# A helical minibinder against a bacterial acyl dehydratase

The target was a bacterial acyl dehydratase, possibly a single domain of a larger protein. Its binding site consisted mostly of loops, with a few residues from strands.

Target sequence: MTRVVRLDELPGLVGQELGVSRWHELTQATVDQFAAATGDHQWIHVDPRRAAAESPWGAPVAHGLLTLGLLPSMITDAVTVDGVDVIVNKGFDKVRLANPVLVGARVRGAVRLASARQRPRGFHEVGLTVTVEVDGQPGTALKAETIFLYHQAAVLAPGCEGAHA

Starting sequence of the 77-residue binder: GFARLKAEFDRVVEQMRQLPDDPGRAARLRQYLATLERLAAELARLPDSPEVRDLAGLVKNNIAYVKWQLIEEALKQ

The two are predicted to dock like this:
Amino acid sequence: MTRVVRLDELPGLVGQELGVSRWHELTQATVDQFAAATGDHQWIHVDPRRAAAESPWGAPVAHGLLTLGLLPSMITDAVTVDGVDVIVNKGFDKVRLANPVLVGARVRGAVRLASARQRPRGFHEVGLTVTVEVDGQPGTALKAETIFLYHQAAVLAPGCEGAHA
Amino acid sequence: GFARLKAEFDRVVEQMRQLPDDPGRAARLRQYLATLERLAAELARLPDSPEVRDLAGLVKNNIAYVKWQLIEEALKQ
């Protein structure tokens, strides 16, 4: 299910789809938790009765930023890079929140390797394009051009065989 | 029954995936919306089952998608 690649293989995989995440359901409970964490309590997200009656979609919608926040989980579902001890999100070149995601819908991300470049101090700058779809619906919910820094793990010292986990 | 509604739904979604961005787009989207709303109503009359509930959810998602696409078409004005 999850593709495993070595850090040193990444340059040869530029341009390839590395994998697709599992489906993630955006429940009302999850949306309410995101609202509580961020302070974004707009009625279109957290008031199902009002959303059904008054919103342009006739139903509550998930925050676009909640869907964006799923990208690290979607990437981890799709691909694991061996030889990495930390992954830092550096930013985005582009994000498009193209279509709404109703509360209760399932989403998944397809992960493509856009770039891989070695940087100083053991870092590798890795560009990933994530395209998020909604189960059973045309179009793209979200497309993001992400930049991560993957840090090369140190070689394990002799006598630490049980610590490689 | 359910099989006919599922087949109609799958056909509509496929047609929407291939919908071109041309002057007739809004009119076709309104036709798809009418079809999806009919499917939702027909599904609501079937005996309750996991399959019926799942398809009804997918139809509801696509109604919202089409409504948003129509809003985007209007914003092009």

Three stretches of the target formed the site: Pro56 to Ala59, Ala98 to Arg106, and Val134 to Gly139. The binder laid its third helix across them, while Met16 and Arg17 of its first helix rested against target Pro138.

Every structure described here, and every gain, loss or lack of change, was computed rather than measured. Each round made one or more swaps in the parent, meaning the best binder so far, and was judged against it.

## The middle of helix 3 and the Trp57 loop

Round 1 combined V13Q/N61Y/Y65N. Binder Tyr65 had lain against target Asn99, Gln137 and Pro138, whereas Val13 and Asn61 had only grazed the target. Predicted affinity decreased sharply, and the starting design remained the parent. The variant could not be placed on the target with confidence, so its contacts were unknown. Loss of the tyrosine ring was a plausible cause, but the three swaps could not be separated.

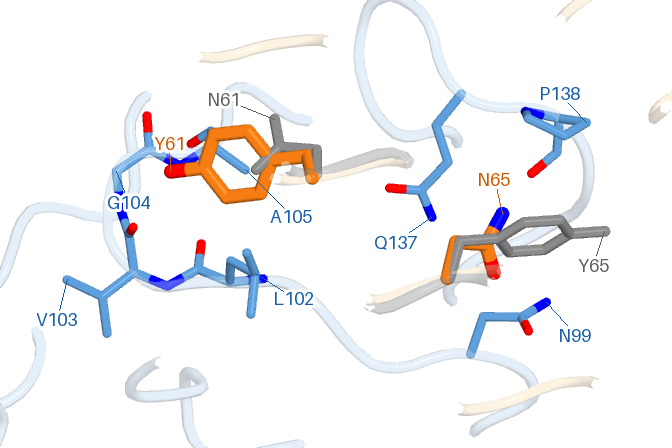
Y65N and N61Y, laid onto the parent's pose, with old side chains in gray, new ones in orange, and target residues including Asn99, Leu102, Gln137 and Pro138 in blue. These views use one predicted model apiece and draw its polar contacts as dashes; the text goes by what most predictions agree on, which may be fewer bonds.

Round 2 tested W68Y. The binder's tryptophan had touched target Trp57, Asn99 and Pro100 and formed a hydrogen bond to the backbone of Ala98. Predicted binding was essentially unchanged, and the swap was not kept. Tyrosine retained only the contacts with Asn99 and Pro100, which suggested that the larger ring's extra interactions brought little net benefit.

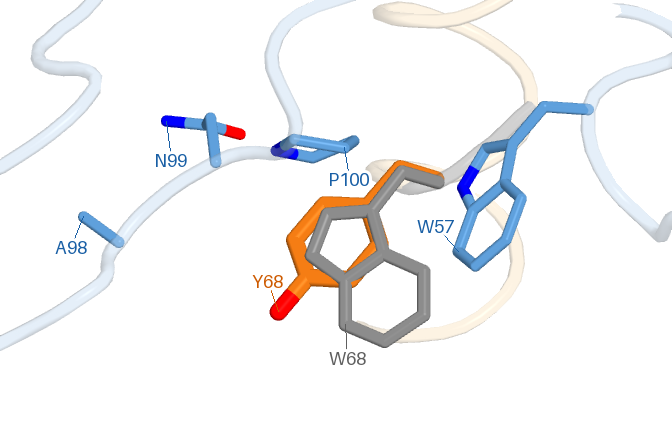
W68Y beside target Trp57, Ala98, Asn99 and Pro100.

In round 3, W68H replaced the same tryptophan between target Trp57 and Pro100. The swap was predicted to stabilize the complex and was carried forward. His68 preserved the bond to the target's Ala98 backbone and the contacts with Asn99 and Pro100, and it now made a hydrogen bond to Trp57. Histidine can donate a hydrogen bond at one ring nitrogen and accept one at the other, so it probably suited the task of linking these two loops.

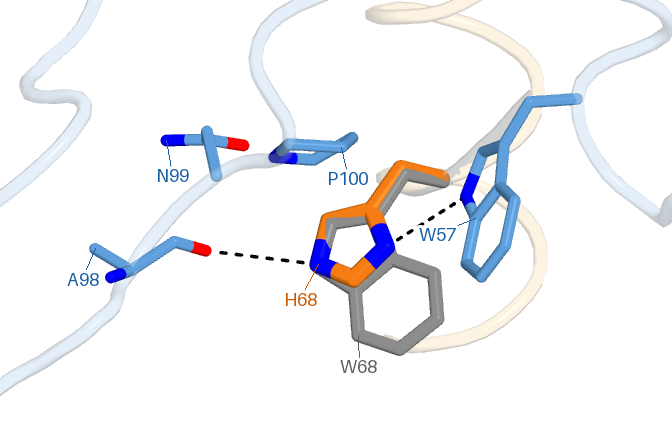
W68H beside target Trp57, Ala98, Asn99 and Pro100.

Round 4 made Y65S, removing the binder ring that spanned target Asn99, Gln137 and Pro138. The variant ranked worse and was dropped. Serine reached only Gln137, and binder Gln69 lost its hydrogen bond to target Asn99, although binder Val13 gained contact with Pro138. Serine was probably too short to bridge the two loops.

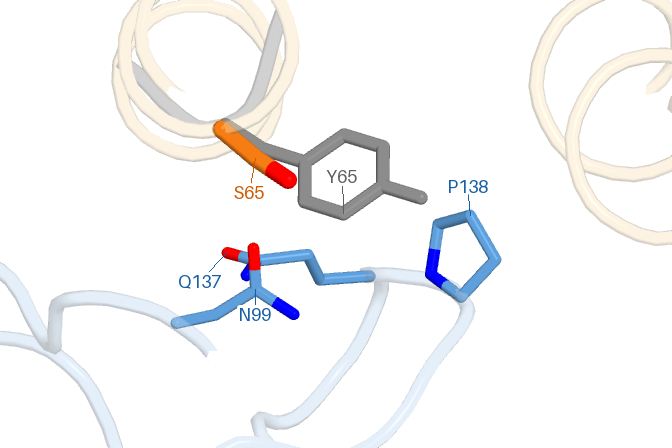
Y65S with target Asn99, Gln137 and Pro138.

Round 5 introduced K60F at a binder lysine that had only brushed target Ala59 and Leu102. Predicted binding was reduced, so the lysine stayed. Phenylalanine made just a glancing contact with Leu102. The ring apparently found no place to bury itself, though the contacts did not clearly explain the loss.

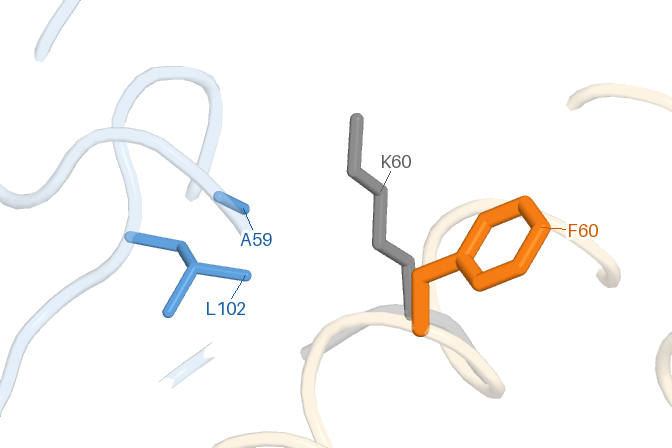
K60F near target Ala59 and Leu102.

Round 6 tried K67R, where the binder's lysine had rested on target Trp57. Predicted affinity stayed about level, and the parent was retained. Arginine leaned on the same ring, consistent with either long, positively charged side chain serving against an aromatic surface.

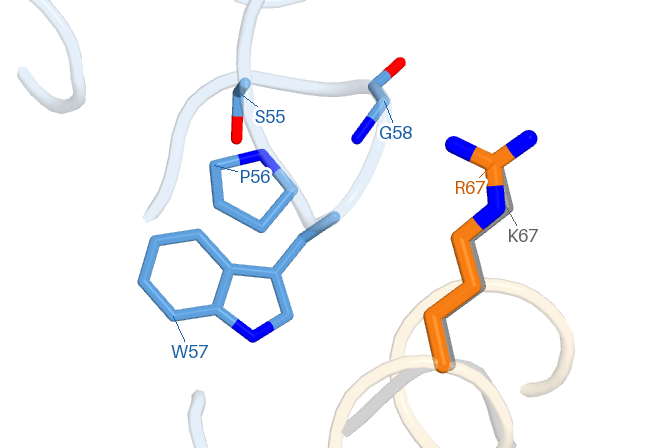
K67R beside target Ser55, Pro56, Trp57 and Gly58.

## The Asp135 patch and the opposite edge of the site

Round 7 made L58K at a binder leucine that had lightly touched target Asp135 and Gly136. Predicted affinity increased, and this variant, carrying Lys58 and His68, became the parent. Lys58 formed a salt bridge with Asp135, despite lying near the positive charge of target Arg106. The bridge from binder Asp54 to Arg106, seen in the starting design, also reappeared. The two complementary charge pairs probably outweighed the repulsion.

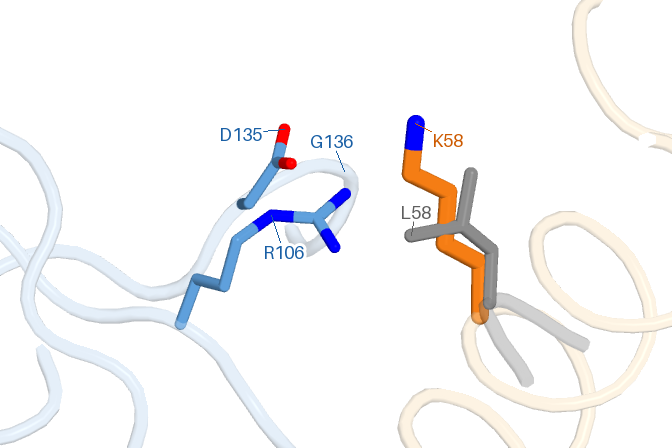
L58K with target Arg106, Asp135 and Gly136.

Round 8 combined L55A/N61T/H68W. Binder Leu55 had made no lasting target contact, Asn61 had rested on target Leu102, and His68 had bonded to target Trp57 and Ala98. The set was predicted to destabilize the complex and was discarded. Ala55 stayed out of the interface, Thr61 met target Gln137 instead of Leu102, and Trp68 touched Trp57 without a hydrogen bond to it. Binder Asp54 also came near the like charge of target Asp135. Several of these changes could have contributed.

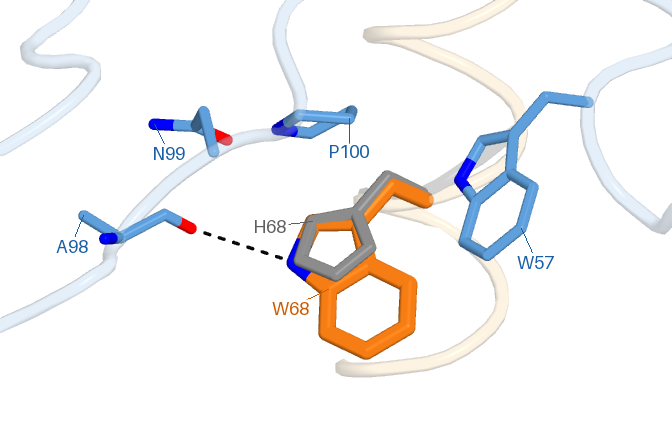
H68W, one of this round's swaps, with target Trp57, Ala98, Asn99 and Pro100.

Round 9 introduced K67R/I71M/L75E toward the end of helix 3. Binder Lys67 had lain on target Trp57, Ile71 had skimmed target Pro56 and Trp57, and Leu75 had lacked a regular partner on the target. Predicted binding improved, and all three swaps entered the parent. Arg67 kept the Trp57 contact, Met71 settled against both Pro56 and Trp57, and Glu75 remained outside the interface. The flexible methionine may have covered these rings better than branched isoleucine. Although K67R alone had been neutral, the gain could not be assigned to any one swap.

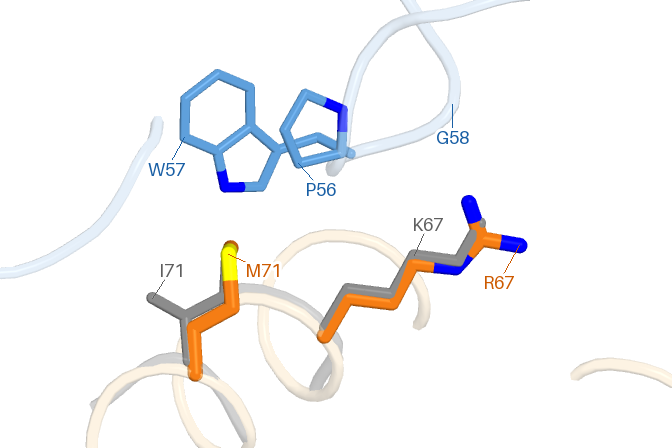
K67R and I71M beside target Pro56, Trp57 and Gly58.

Round 10 reversed a charge with K58E, at the binder lysine that paired with target Asp135 near Arg106. Predicted affinity decreased steeply, and Lys58 was retained. Glutamate made no salt bridge, even with Arg106, and scarcely reached target Gly136. Together with round 7, this suggested that Asp135 set the preference at this position, favoring a positive charge and disfavoring a negative one.

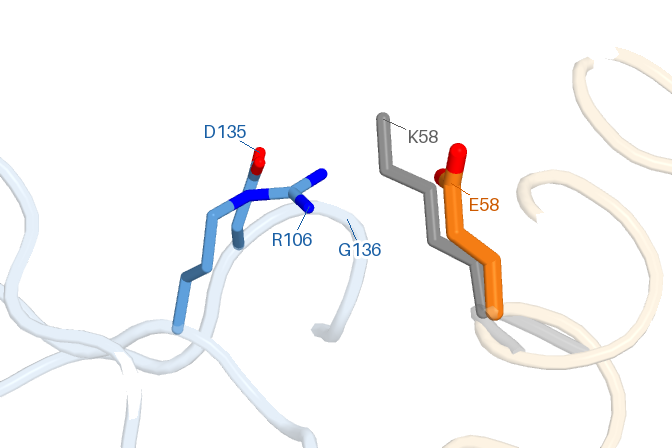
K58E with target Arg106, Asp135 and Gly136.

## The surface from Leu102 to Pro138

Round 11 tested Y65Q at the binder tyrosine lying across target Asn99, Gln137 and Pro138. Predicted binding was reduced, and the parent stood. Glutamine touched Asn99 and formed hydrogen bonds to Gln137 and the Pro138 backbone. However, binder His68 lost its bond to target Ala98, and binder Lys60 lost the packing it had by then acquired against target Ala59 and Leu102. The new hydrogen bonds apparently did not replace a broad ring that may have helped seat the whole helix.

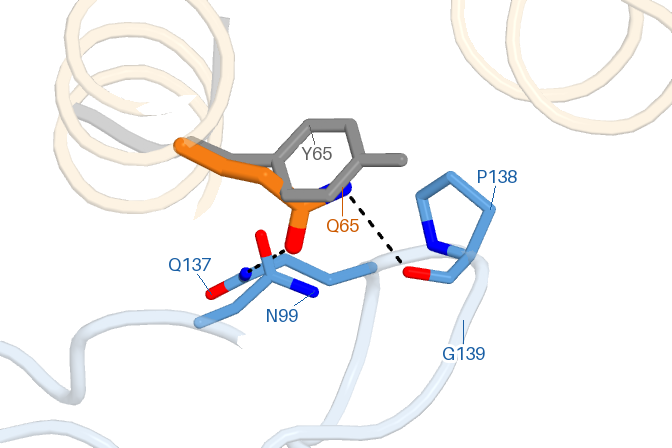
Y65Q with target Asn99, Gln137, Pro138 and Gly139.

Round 12 combined Y65E/R67Y/M71R, changing that same bridging tyrosine along with binder Arg67 and Met71, which together had covered target Pro56 and Trp57. The variant ranked far worse and was set aside. No reliable binding arrangement emerged. Putting charges in place of two largely nonpolar contacts may have been costly, but the individual effects were unresolved.

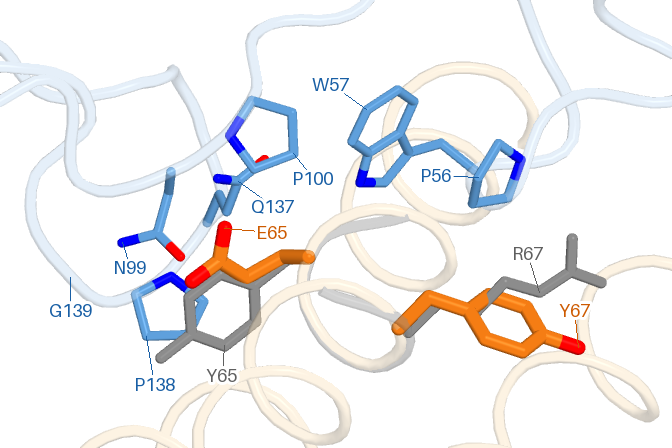
R67Y and Y65E, laid onto the parent's pose, near target Pro56, Trp57, Asn99, Gln137 and Pro138.

Round 13 made R17K/D54F/N61R. Binder Arg17 had touched target Pro138 and bonded to the Gln137 backbone, binder Asp54 had paired with target Arg106, and binder Asn61 had contacted target Leu102. A large decrease in predicted affinity followed, and none of the swaps was kept. Lys17 retained only the Pro138 contact, Phe54 found no steady partner, and Arg61 lay against target Leu102 and Ala105. The bridge from binder Lys58 to target Asp135 also disappeared. Losing both salt bridges probably mattered, whichever swaps were responsible.

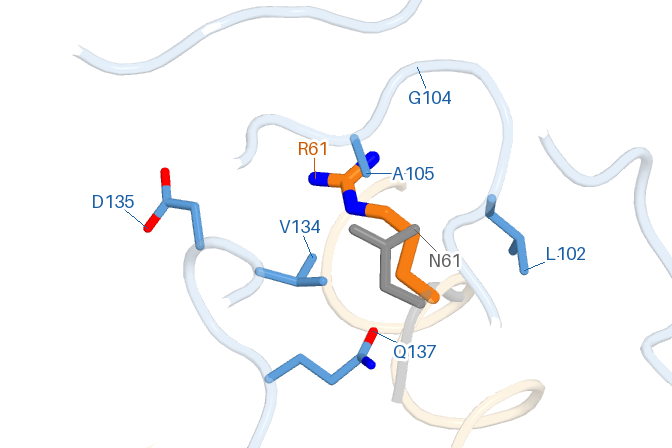
N61R among target Leu102, Ala105, Val134, Asp135 and Gln137.

In round 14, N61L alone replaced the binder asparagine next to target Leu102. It was predicted to destabilize the complex greatly and was rejected. Leucine contacted both Leu102 and Ala105, yet binder Asp54 and Lys58 lost their salt bridges. The bulkier side chain may have shifted the helix away from the charged patch, so that a local gain in packing cost more elsewhere.

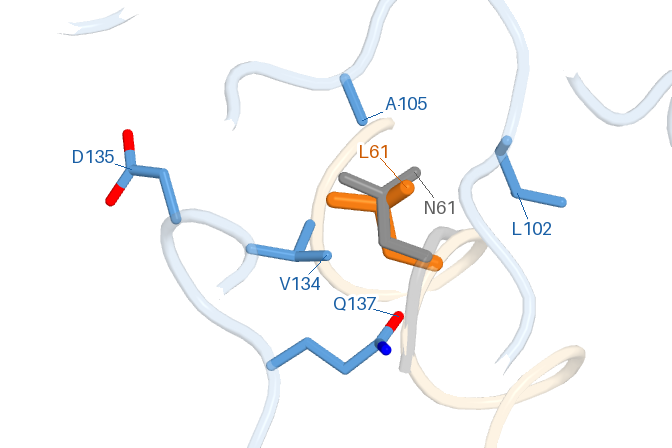
N61L among target Leu102, Ala105, Val134, Asp135 and Gln137.

Round 15 introduced V13N/R17P/Y65E around the target's Pro138 loop. Binder Val13 had grazed this loop, Arg17 had bonded to its backbone, and Tyr65 had linked it to target Asn99. Predicted binding was much reduced, leaving the parent in place. Asn13 remained marginal, and Pro17 touched Pro138 but made no hydrogen bond. Glu65 kept the tyrosine's partners and added hydrogen bonds to target Gln137 and the Gly139 backbone. Proline may have disturbed helix 1, and partly burying a glutamate may have carried a penalty, but neither effect was isolated.

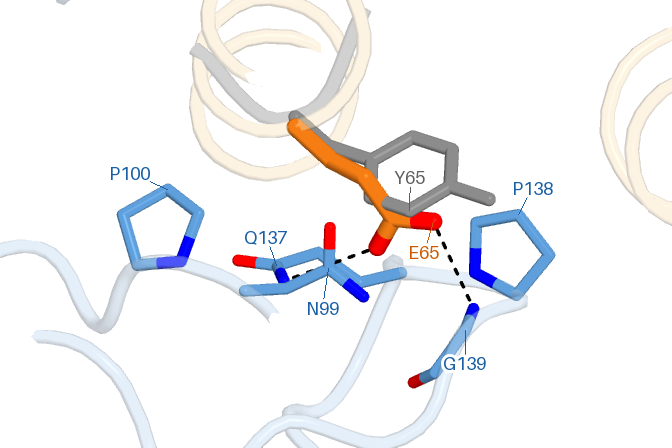
Y65E with target Asn99, Pro100, Gln137, Pro138 and Gly139.

Round 16 tested N61S, again at the binder asparagine beside target Leu102. Predicted affinity was about the same, and Asn61 stayed. Serine exchanged the Leu102 contact for a hydrogen bond to target Gln137, while binder Asn62 lost its packing against that glutamine. Both salt bridges survived, supporting the inference that a small polar residue here left the neighboring charges well placed.

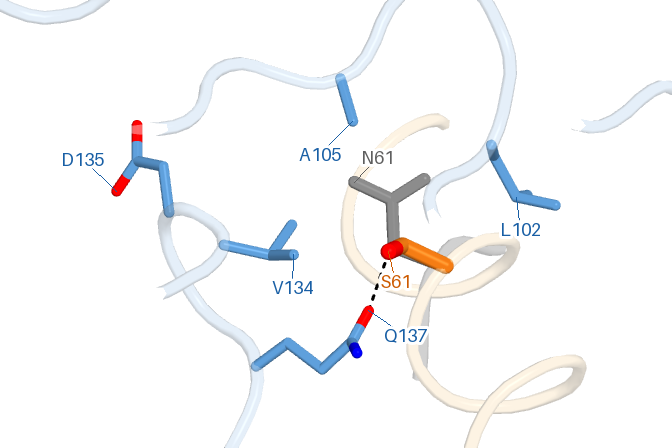
N61S among target Leu102, Ala105, Val134, Asp135 and Gln137.

## The junction of Trp57 and Ala98

Round 17 made H68W on its own, at the binder histidine that bonded to target Trp57 and the Ala98 backbone. The variant ranked far worse, and histidine was retained. Tryptophan kept the Ala98 bond and touched target Trp57, Asn99 and Pro100, but the hydrogen bond to Trp57 was gone. Binder Arg67 and Met71 also lost their contacts with Trp57. The larger ring probably interfered with these neighbors, which could explain why the gap between histidine and tryptophan was wider than in round 3.

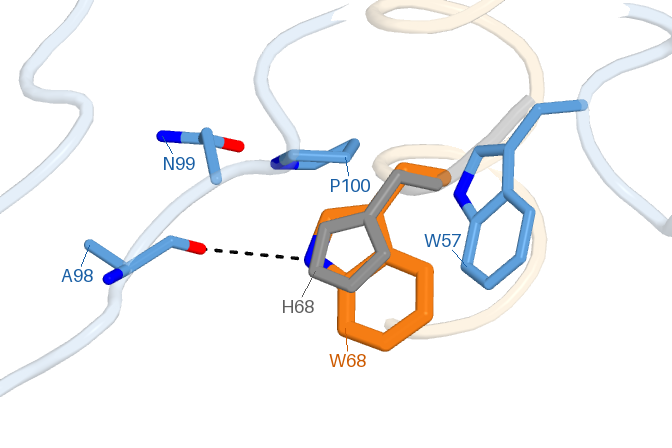
H68W beside target Trp57, Ala98, Asn99 and Pro100.

## The whole interface

The best design was the parent established in round 9. It carried L58K/K67R/W68H/I71M/L75E, ranked far better than the start, and had a confidently predicted interface.

Its sequence: GFARLKAEFDRVVEQMRQLPDDPGRAARLRQYLATLERLAAELARLPDSPEVRDLAGKVKNNIAYVRHQLMEEAEKQ

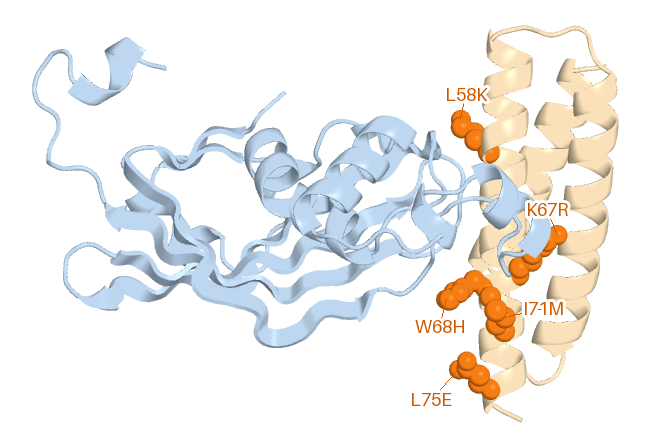
The final complex, with the target in pale blue, the binder in pale orange, and side chains that differ from the start as orange spheres.

The predictions favored a helix held at three places. At the charged end, they favored a positive residue at binder position 58 opposite target Asp135, accompanied by Asp54 opposite target Arg106, although Asp54 was never changed alone. In the middle, they favored tyrosine at position 65, spanning target Asn99, Gln137 and Pro138. At the other end, they favored histidine at position 68, bonded to target Trp57 and Ala98. Lysine or arginine served at position 67, and methionine at 71 was part of a favorable set of swaps. Binder Met16, Arg17 and Asn62 added contacts along the target's Gly136 to Pro138 loop.

The predictions disfavored a negative charge at binder position 58, phenylalanine at 60, bulk at 61 in place of asparagine or serine, nonaromatic polar residues at 65, and tryptophan in place of His68. Extra contacts at a swapped residue did not improve predicted binding when they came at the expense of the salt bridges or the hydrogen bonds of His68.